# Mutating a nanobody against a PRC-barrel protein

The target was a PRC-barrel domain-containing protein from Ktedonobacterales.

Target sequence: METTSSRKWSELLGLPVYVPKLGKSLGTVVDFFFKEGSNSIYALRVHTRVNGDFALPVRGIKAIEVDRVTIDNENMLIKALPPLPQSQDLIGMPVVSEKDEALGEVSEISIALYPLNAMRLNALGISTNGHKARGISADSILSFTNEKVVVENHIARKLK

Starting nanobody, numbered sequentially rather than by an antibody scheme: QVQLVESGGGLVQPGGSLRLSCAASGFPFLFYRMNWVRQPPGKGLEWVSGIIGARGYATYADSVEGRFTIIRDNDKKMVYLQMTSLKTEDTAVYYCAREKYSSGNPGGGRLDVEGQGTQVTVSS

Backbone model:
Amino acid sequence: METTSSRKWSELLGLPVYVPKLGKSLGTVVDFFFKEGSNSIYALRVHTRVNGDFALPVRGIKAIEVDRVTIDNENMLIKALPPLPQSQDLIGMPVVSEKDEALGEVSEISIALYPLNAMRLNALGISTNGHKARGISADSILSFTNEKVVVENHIARKLK
Amino acid sequence: QVQLVESGGGLVQPGGSLRLSCAASGFPFLFYRMNWVRQPPGKGLEWVSGIIGARGYATYADSVEGRFTIIRDNDKKMVYLQMTSLKTEDTAVYYCAREKYSSGNPGGGRLDVEGQGTQVTVSS
Repeated sequence: METTSSRKWSELLGLPVYVPKLGKSLGTVVDFFFKEGSNSIYALRVHTRVNGDFALPVRGIKAIEVDRVTIDNENMLIKALPPLPQSQDLIGMPVVSEKDEALGEVSEISIALYPLNAMRLNALGISTNGHKARGISADSILSFTNEKVVVENHIARKLK
Repeated sequence: QVQLVESGGGLVQPGGSLRLSCAASGFPFLFYRMNWVRQPPGKGLEWVSGIIGARGYATYADSVEGRFTIIRDNDKKMVYLQMTSLKTEDTAVYYCAREKYSSGNPGGGRLDVEGQGTQVTVSS
């Protein structure tokens, strides 16, 4: 089925943030901020050469294309960074069952892009020692406890 | 364990070319910004170039833009710095550095020098 609106985080990382009216990029996507529980994405983190990092709230995004993120103007970038978890808090995080059985670690994040004002984590890729990543729905995650991802036992059995 | 191993340095004449390599292991390479930094004789560290994302979005210090090209090979976990039109002021020890953001340092990552570096000497 080719109607997916999701994108791998590895493919969003590094995209320029472009303002068409200025004809130039203001910076690059370097992370995102998300809310545990709902798994909603609050903002992208955008790095600029001169002024450091800004938050780009998802409401300020006009489009996400294969090669760029588009915003209407520079005021969509907000200096105050929210105290929320980011992708680097997930990538490499251990994945365990409810019984604390090791299942691998987070090796990729899939993001549901649309609608843009409701962007959220879609799925996590899970791998062990370079084996093929296997995906689980973000909705299968019970908690992000003690720096680990806890999944339901029936999901854990499928990953074994 | 995290390892960054630089190589490819040497002695070259002004106007010459050189390609530096960095072998990375022990961390999720695809999701880190990778950087080249350099330390000229008697001076502190100077950022040279960085590259982020699977598609390889590159940035450069003004002093090297147009002369240096940073490249990442995600399959081999390698970072390269292709240097051309070298000048005597490019003489330095070059280090590969990964960049991690933390909640305590909004606005930029920390550039930790983890390898021994590779010496580039540009001299007549």

All structures and binding effects described here were predicted by computation, not measured at the bench.

## CDR1 and its neighbour CDR2

The first step, P28→V in the binder's CDR1, left predicted binding essentially unchanged and was not kept. Proline had rested against target I91; valine did the same and also reached target S107. Either small nonpolar side chain seemed to suit the isoleucine.

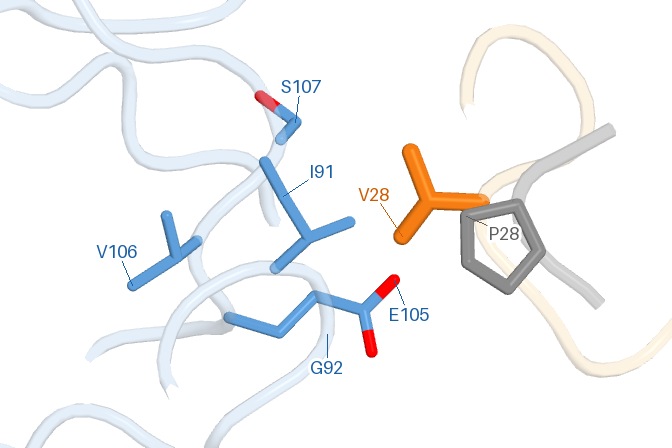
P28→V near target I91 and S107, with the old side chain gray, the new one orange and target residues blue. Throughout, dashed lines are the polar contacts of just the one model drawn; the text follows the consensus of the predictions, so the two can differ.

G53→M, in CDR2, was predicted to impair binding. Glycine had only grazed target L13 and G14, and with methionine the binder could not be placed reliably. There may have been too little room for a long side chain.

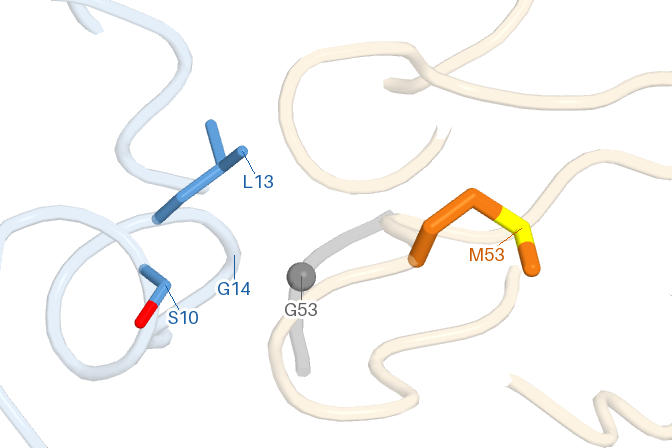
G53→M laid onto the earlier design's pose, with target S10, L13 and G14.

Predicted affinity fell with F31→N in CDR1. The phenyl ring had nestled among target W9, S10, I91 and E108, whereas the mutant gave no dependable complex. A small amide was probably a poor substitute against tryptophan and isoleucine.

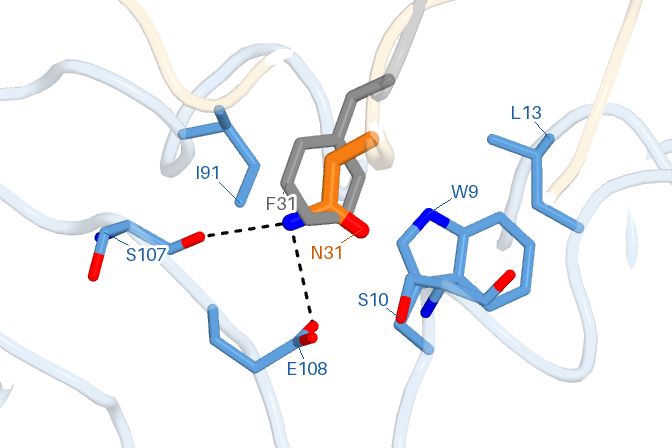
F31→N among target W9, S10, I91 and E108.

F31→E also made the design less likely to bind, by the model, and left its placement uncertain. Besides removing the ring, it would presumably have put a negative charge on a largely hydrophobic patch, close to target E108.

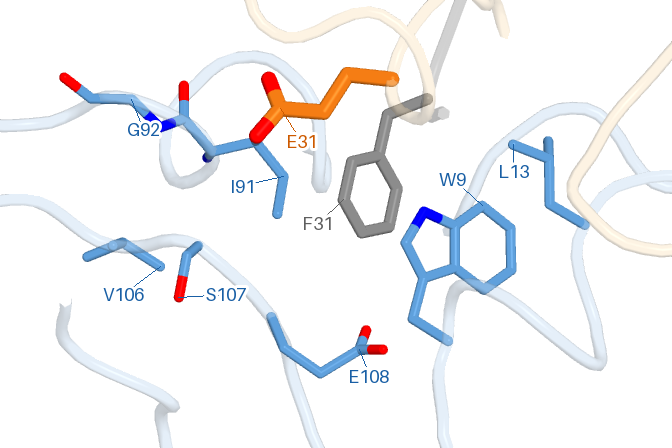
F31→E overlaid on the earlier design's pose, with target W9, I91 and E108.

With R33→L, at the end of CDR1, predicted affinity held about level, so arginine stayed. It had brushed target H47, while leucine found no lasting partner and the binder shifted on the target. That shift made the side chain's own contribution hard to judge.

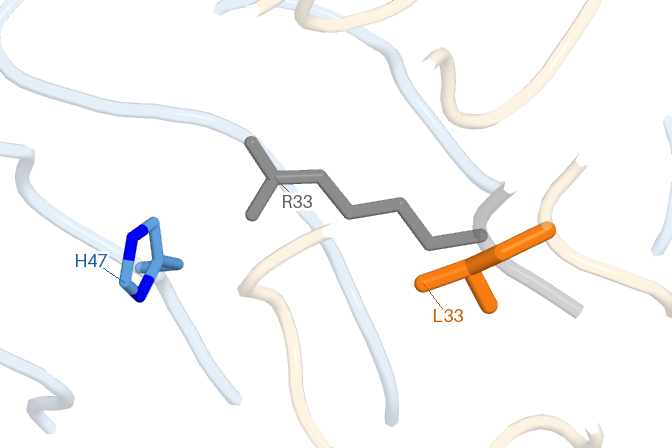
R33→L beside target H47.

## The flanks of CDR3 and the CDR2 loop

K100→E, early in CDR3, made little difference to predicted binding and was set aside. Both residues merely skimmed target Q88, suggesting that charge mattered little here. Elsewhere, binder Y57 traded target T28 for L15.

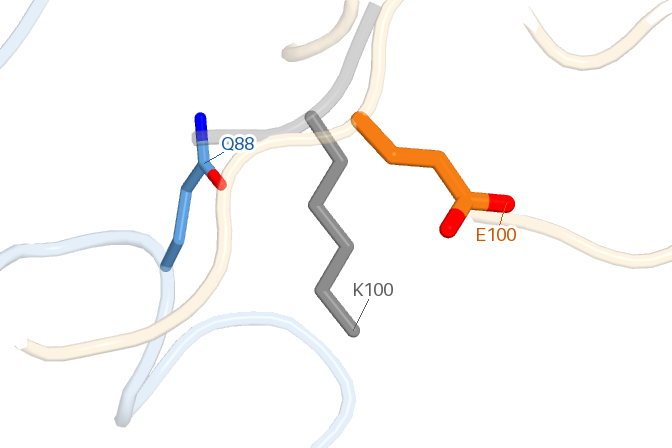
K100→E beside target Q88.

Back in CDR2, G53→R was predicted to diminish binding. Where glycine had lain lightly against target L13 and G14, arginine yielded no trustworthy arrangement. With both a nonpolar and a charged replacement disfavored, the likely issue was bulk, or a backbone shape that needed glycine.

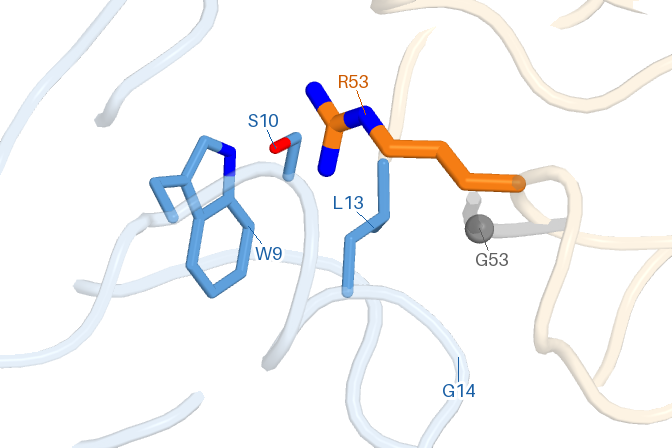
G53→R laid onto the earlier design's pose, with target W9, S10, L13 and G14.

Next door, A54→V reduced predicted binding. Alanine had made glancing contact with target S10 and L13, and the valine variant could not be positioned with certainty. Even a modest branched side chain may have crowded this turn.

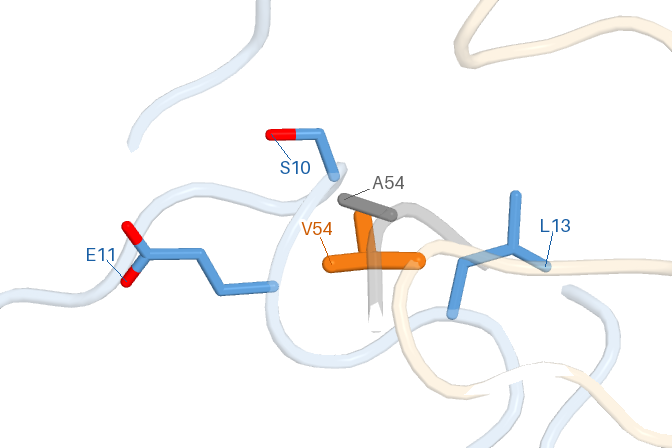
A54→V near target S10, E11 and L13.

Predicted affinity rose with G107→Y in CDR3, and this variant replaced the start as the best design so far. Glycine had grazed target R45, D53 and L81, and tyrosine still only grazed R45 and L81, although binder Y32 now settled against target Q88. The direct contacts did not explain the gain; replacing a flexible glycine may have steadied the loop.

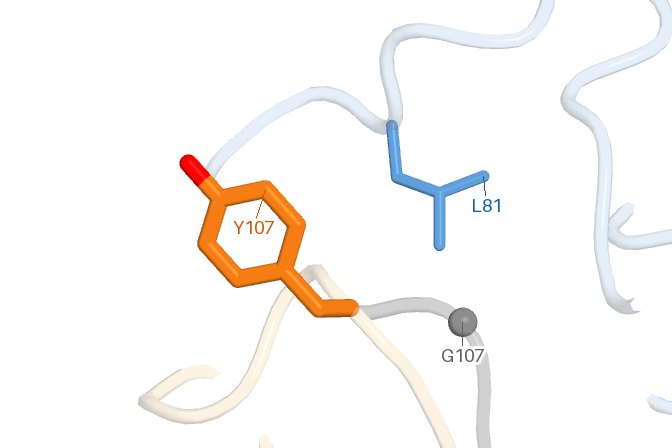
G107→Y beside target L81, with the old binder laid onto the new pose.

On that background, Y57→H in CDR2 had no clear effect on predicted binding and was not adopted. Tyrosine was by then just brushing target G14, while histidine leaned on target T28. Binder P28, I52 and R55 picked up contacts, but F31 lost target S107 and I52 lost target G14, apparently an even trade.

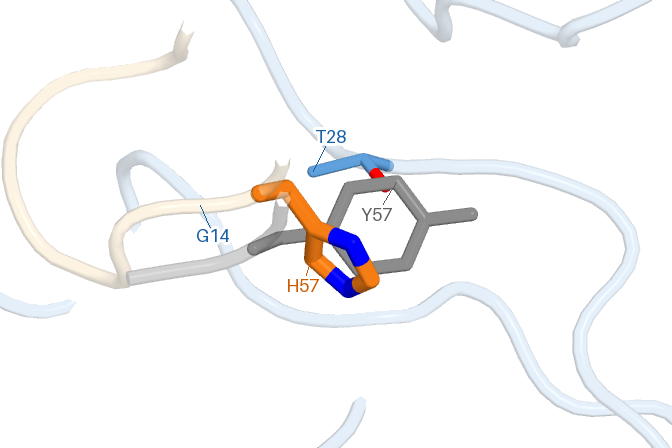
Y57→H with target G14 and T28.

R55→N, also in CDR2, left predicted affinity about where it was, and arginine was retained. Its contact with target D67 disappeared, and asparagine made no consistent replacement. Other changes, including new contacts from binder P106 to target R45 and P83, may have offset any loss.

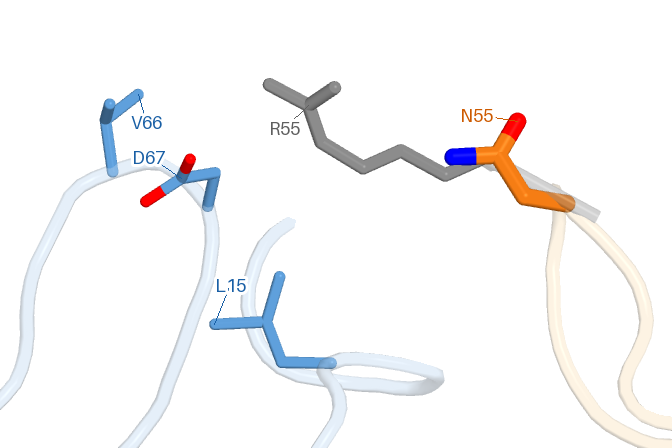
R55→N near target L15, V66 and D67.

## Contacts around target V30, Q88 and I91

Predicted binding was much the same after Y101→R in CDR3, which was not carried forward. Arginine preserved tyrosine's packing against target V30 and R45 and the backbone hydrogen bond to target Q88. It added a salt bridge to target D31, and binder P106 and Y107 gained contacts, but repulsion from the nearby target R45 may have cancelled the benefit.

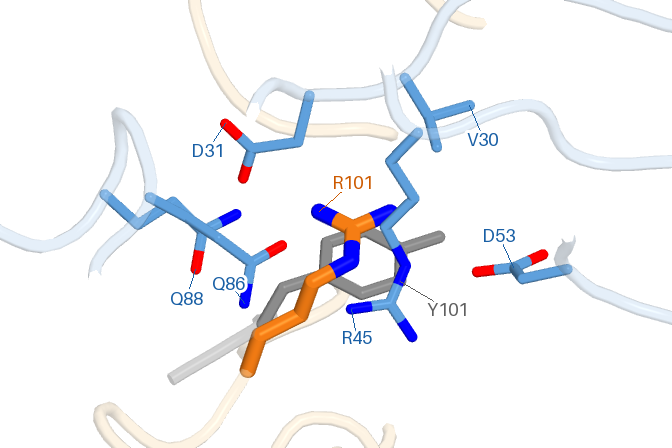
Y101→R among target V30, D31, R45 and Q88.

Y101→G lowered predicted affinity. Packing against target V30 and R45 vanished, the hydrogen bond to target Q88 faded to a faint contact, and binder R33 lost its hydrogen bond to target H47. Taken with the arginine result, this suggested that the position needed a side chain long enough to cover that surface, aromatic or not.

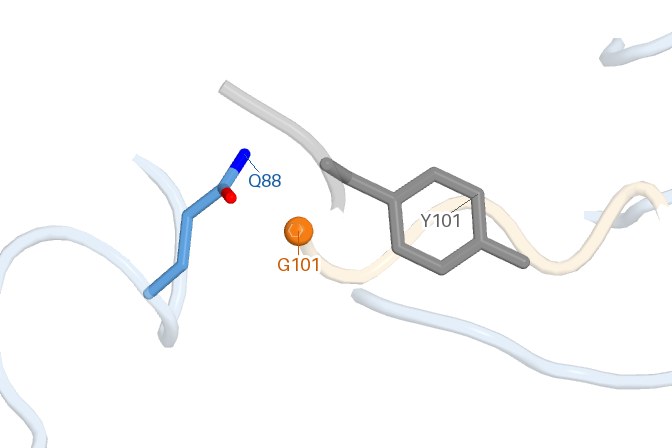
Y101→G beside target Q88, with the old binder overlaid on the new pose.

In CDR1, P28→D was predicted to impair binding severely. Proline had sat against target I91, and no reliable complex emerged with aspartate. Since valine had been tolerated, the trouble was more plausibly a carboxylate against a hydrophobic surface than the loss of proline's rigidity.

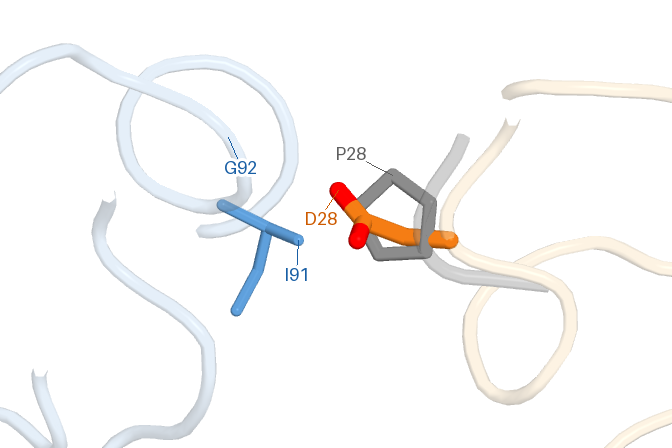
P28→D near target I91 and G92.

## The tip of CDR3

S103→K was predicted to boost binding and joined G107→Y in the best design so far. Serine had only skirted target L84, P85, Q86 and D89; lysine formed a salt bridge with target E36 and lay against D89. A long, positive side chain seemed well matched to these acidic residues. Binder P106 and Y107 also gained hydrogen bonds, to target R45 and the target L81 backbone respectively.

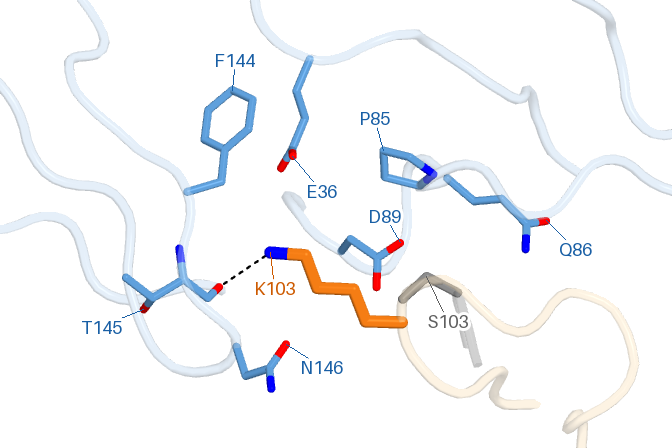
S103→K with target E36, P85, Q86 and D89.

Adding G104→Y made the design more likely to bind, by the model, and the mutation was kept. Glycine had hardly met target P83 and L84, whereas the ring rested on target N146. Among other adjustments, binder Y101 gained a hydrogen bond to target D31, while binder F31 lost contact with target L13 and E108. Added surface and a stiffer loop could both have contributed.

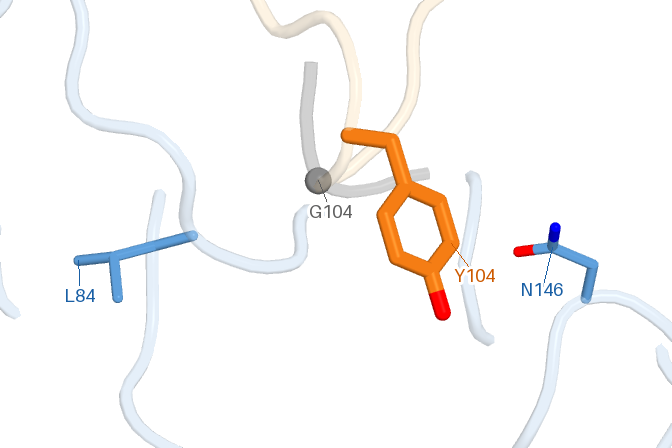
G104→Y near target L84 and N146.

The reversion K103→S reduced predicted binding, so lysine stayed. Serine hydrogen-bonded to target D89 but gave up the salt bridge to target E36 and the packing against target P85. Although binder F31 regained contacts, lysine's reach and charge appeared to matter even with Y104 beside it.

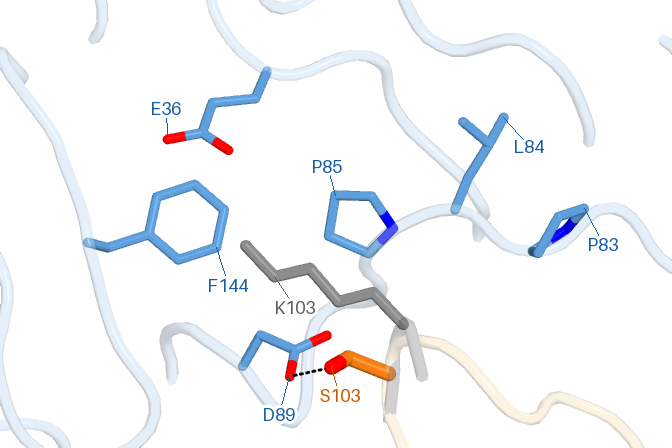
K103→S with target E36, P85 and D89.

## CDR1 at target W9

With F31→Y, predicted affinity fell sharply. Tyrosine kept the ring's contacts with target W9, S10 and I91 and added a hydrogen bond to the backbone of target S107, but binder E65 lost its salt bridge to target R49. The local contacts did not account for so large a drop. Accommodating the hydroxyl may have cost desolvation energy or tilted the binder.

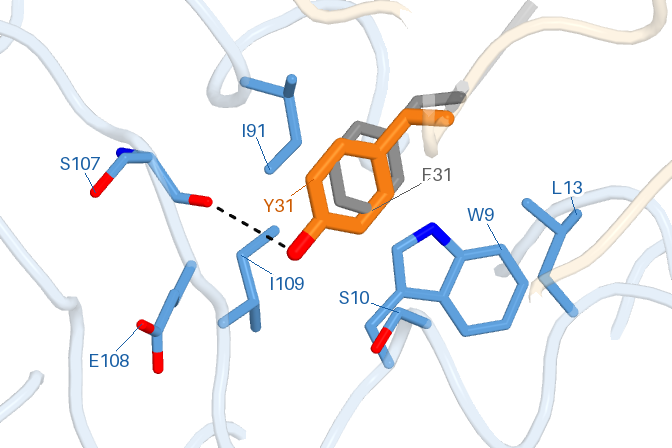
F31→Y among target W9, S10, I91 and S107.

## The whole interface

The best design overall carried S103→K/G104→Y/G107→Y, all in CDR3. Its predicted binding was greatly improved over the start, and its interface was modelled with confidence.

Final sequence: QVQLVESGGGLVQPGGSLRLSCAASGFPFLFYRMNWVRQPPGKGLEWVSGIIGARGYATYADSVEGRFTIIRDNDKKMVYLQMTSLKTEDTAVYYCAREKYSKYNPYGGRLDVEGQGTQVTVSS

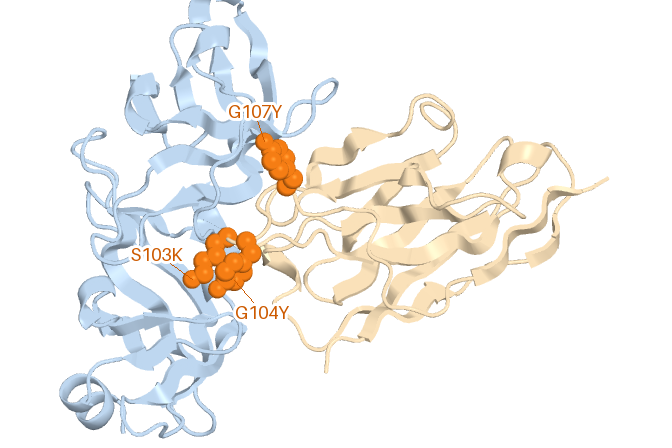
The final complex, with the target pale blue, the binder pale orange and side chains that differ from the start as orange spheres.

The predictions favored nonpolar residues where CDR1 met target W9 and I91: phenylalanine at binder position 31, and proline or valine at 28. In CDR2 they favored the small G53 and A54 near target L13, while 55 and 57 each tolerated the replacement tried. Binder R33 and E65 formed salt bridges with target D53 and R49 in the final complex, though neither bridge was tested directly.

In CDR3, the predictions favored a large side chain at 101 against target R45, lysine at 103 reaching target E36, and tyrosines at 104 and 107 against target N146 and L81. They argued against an acid at binder position 28, added bulk at 53 or 54, trimming 101 to glycine or 103 to serine, and more polar residues at 31, even one as similar as tyrosine.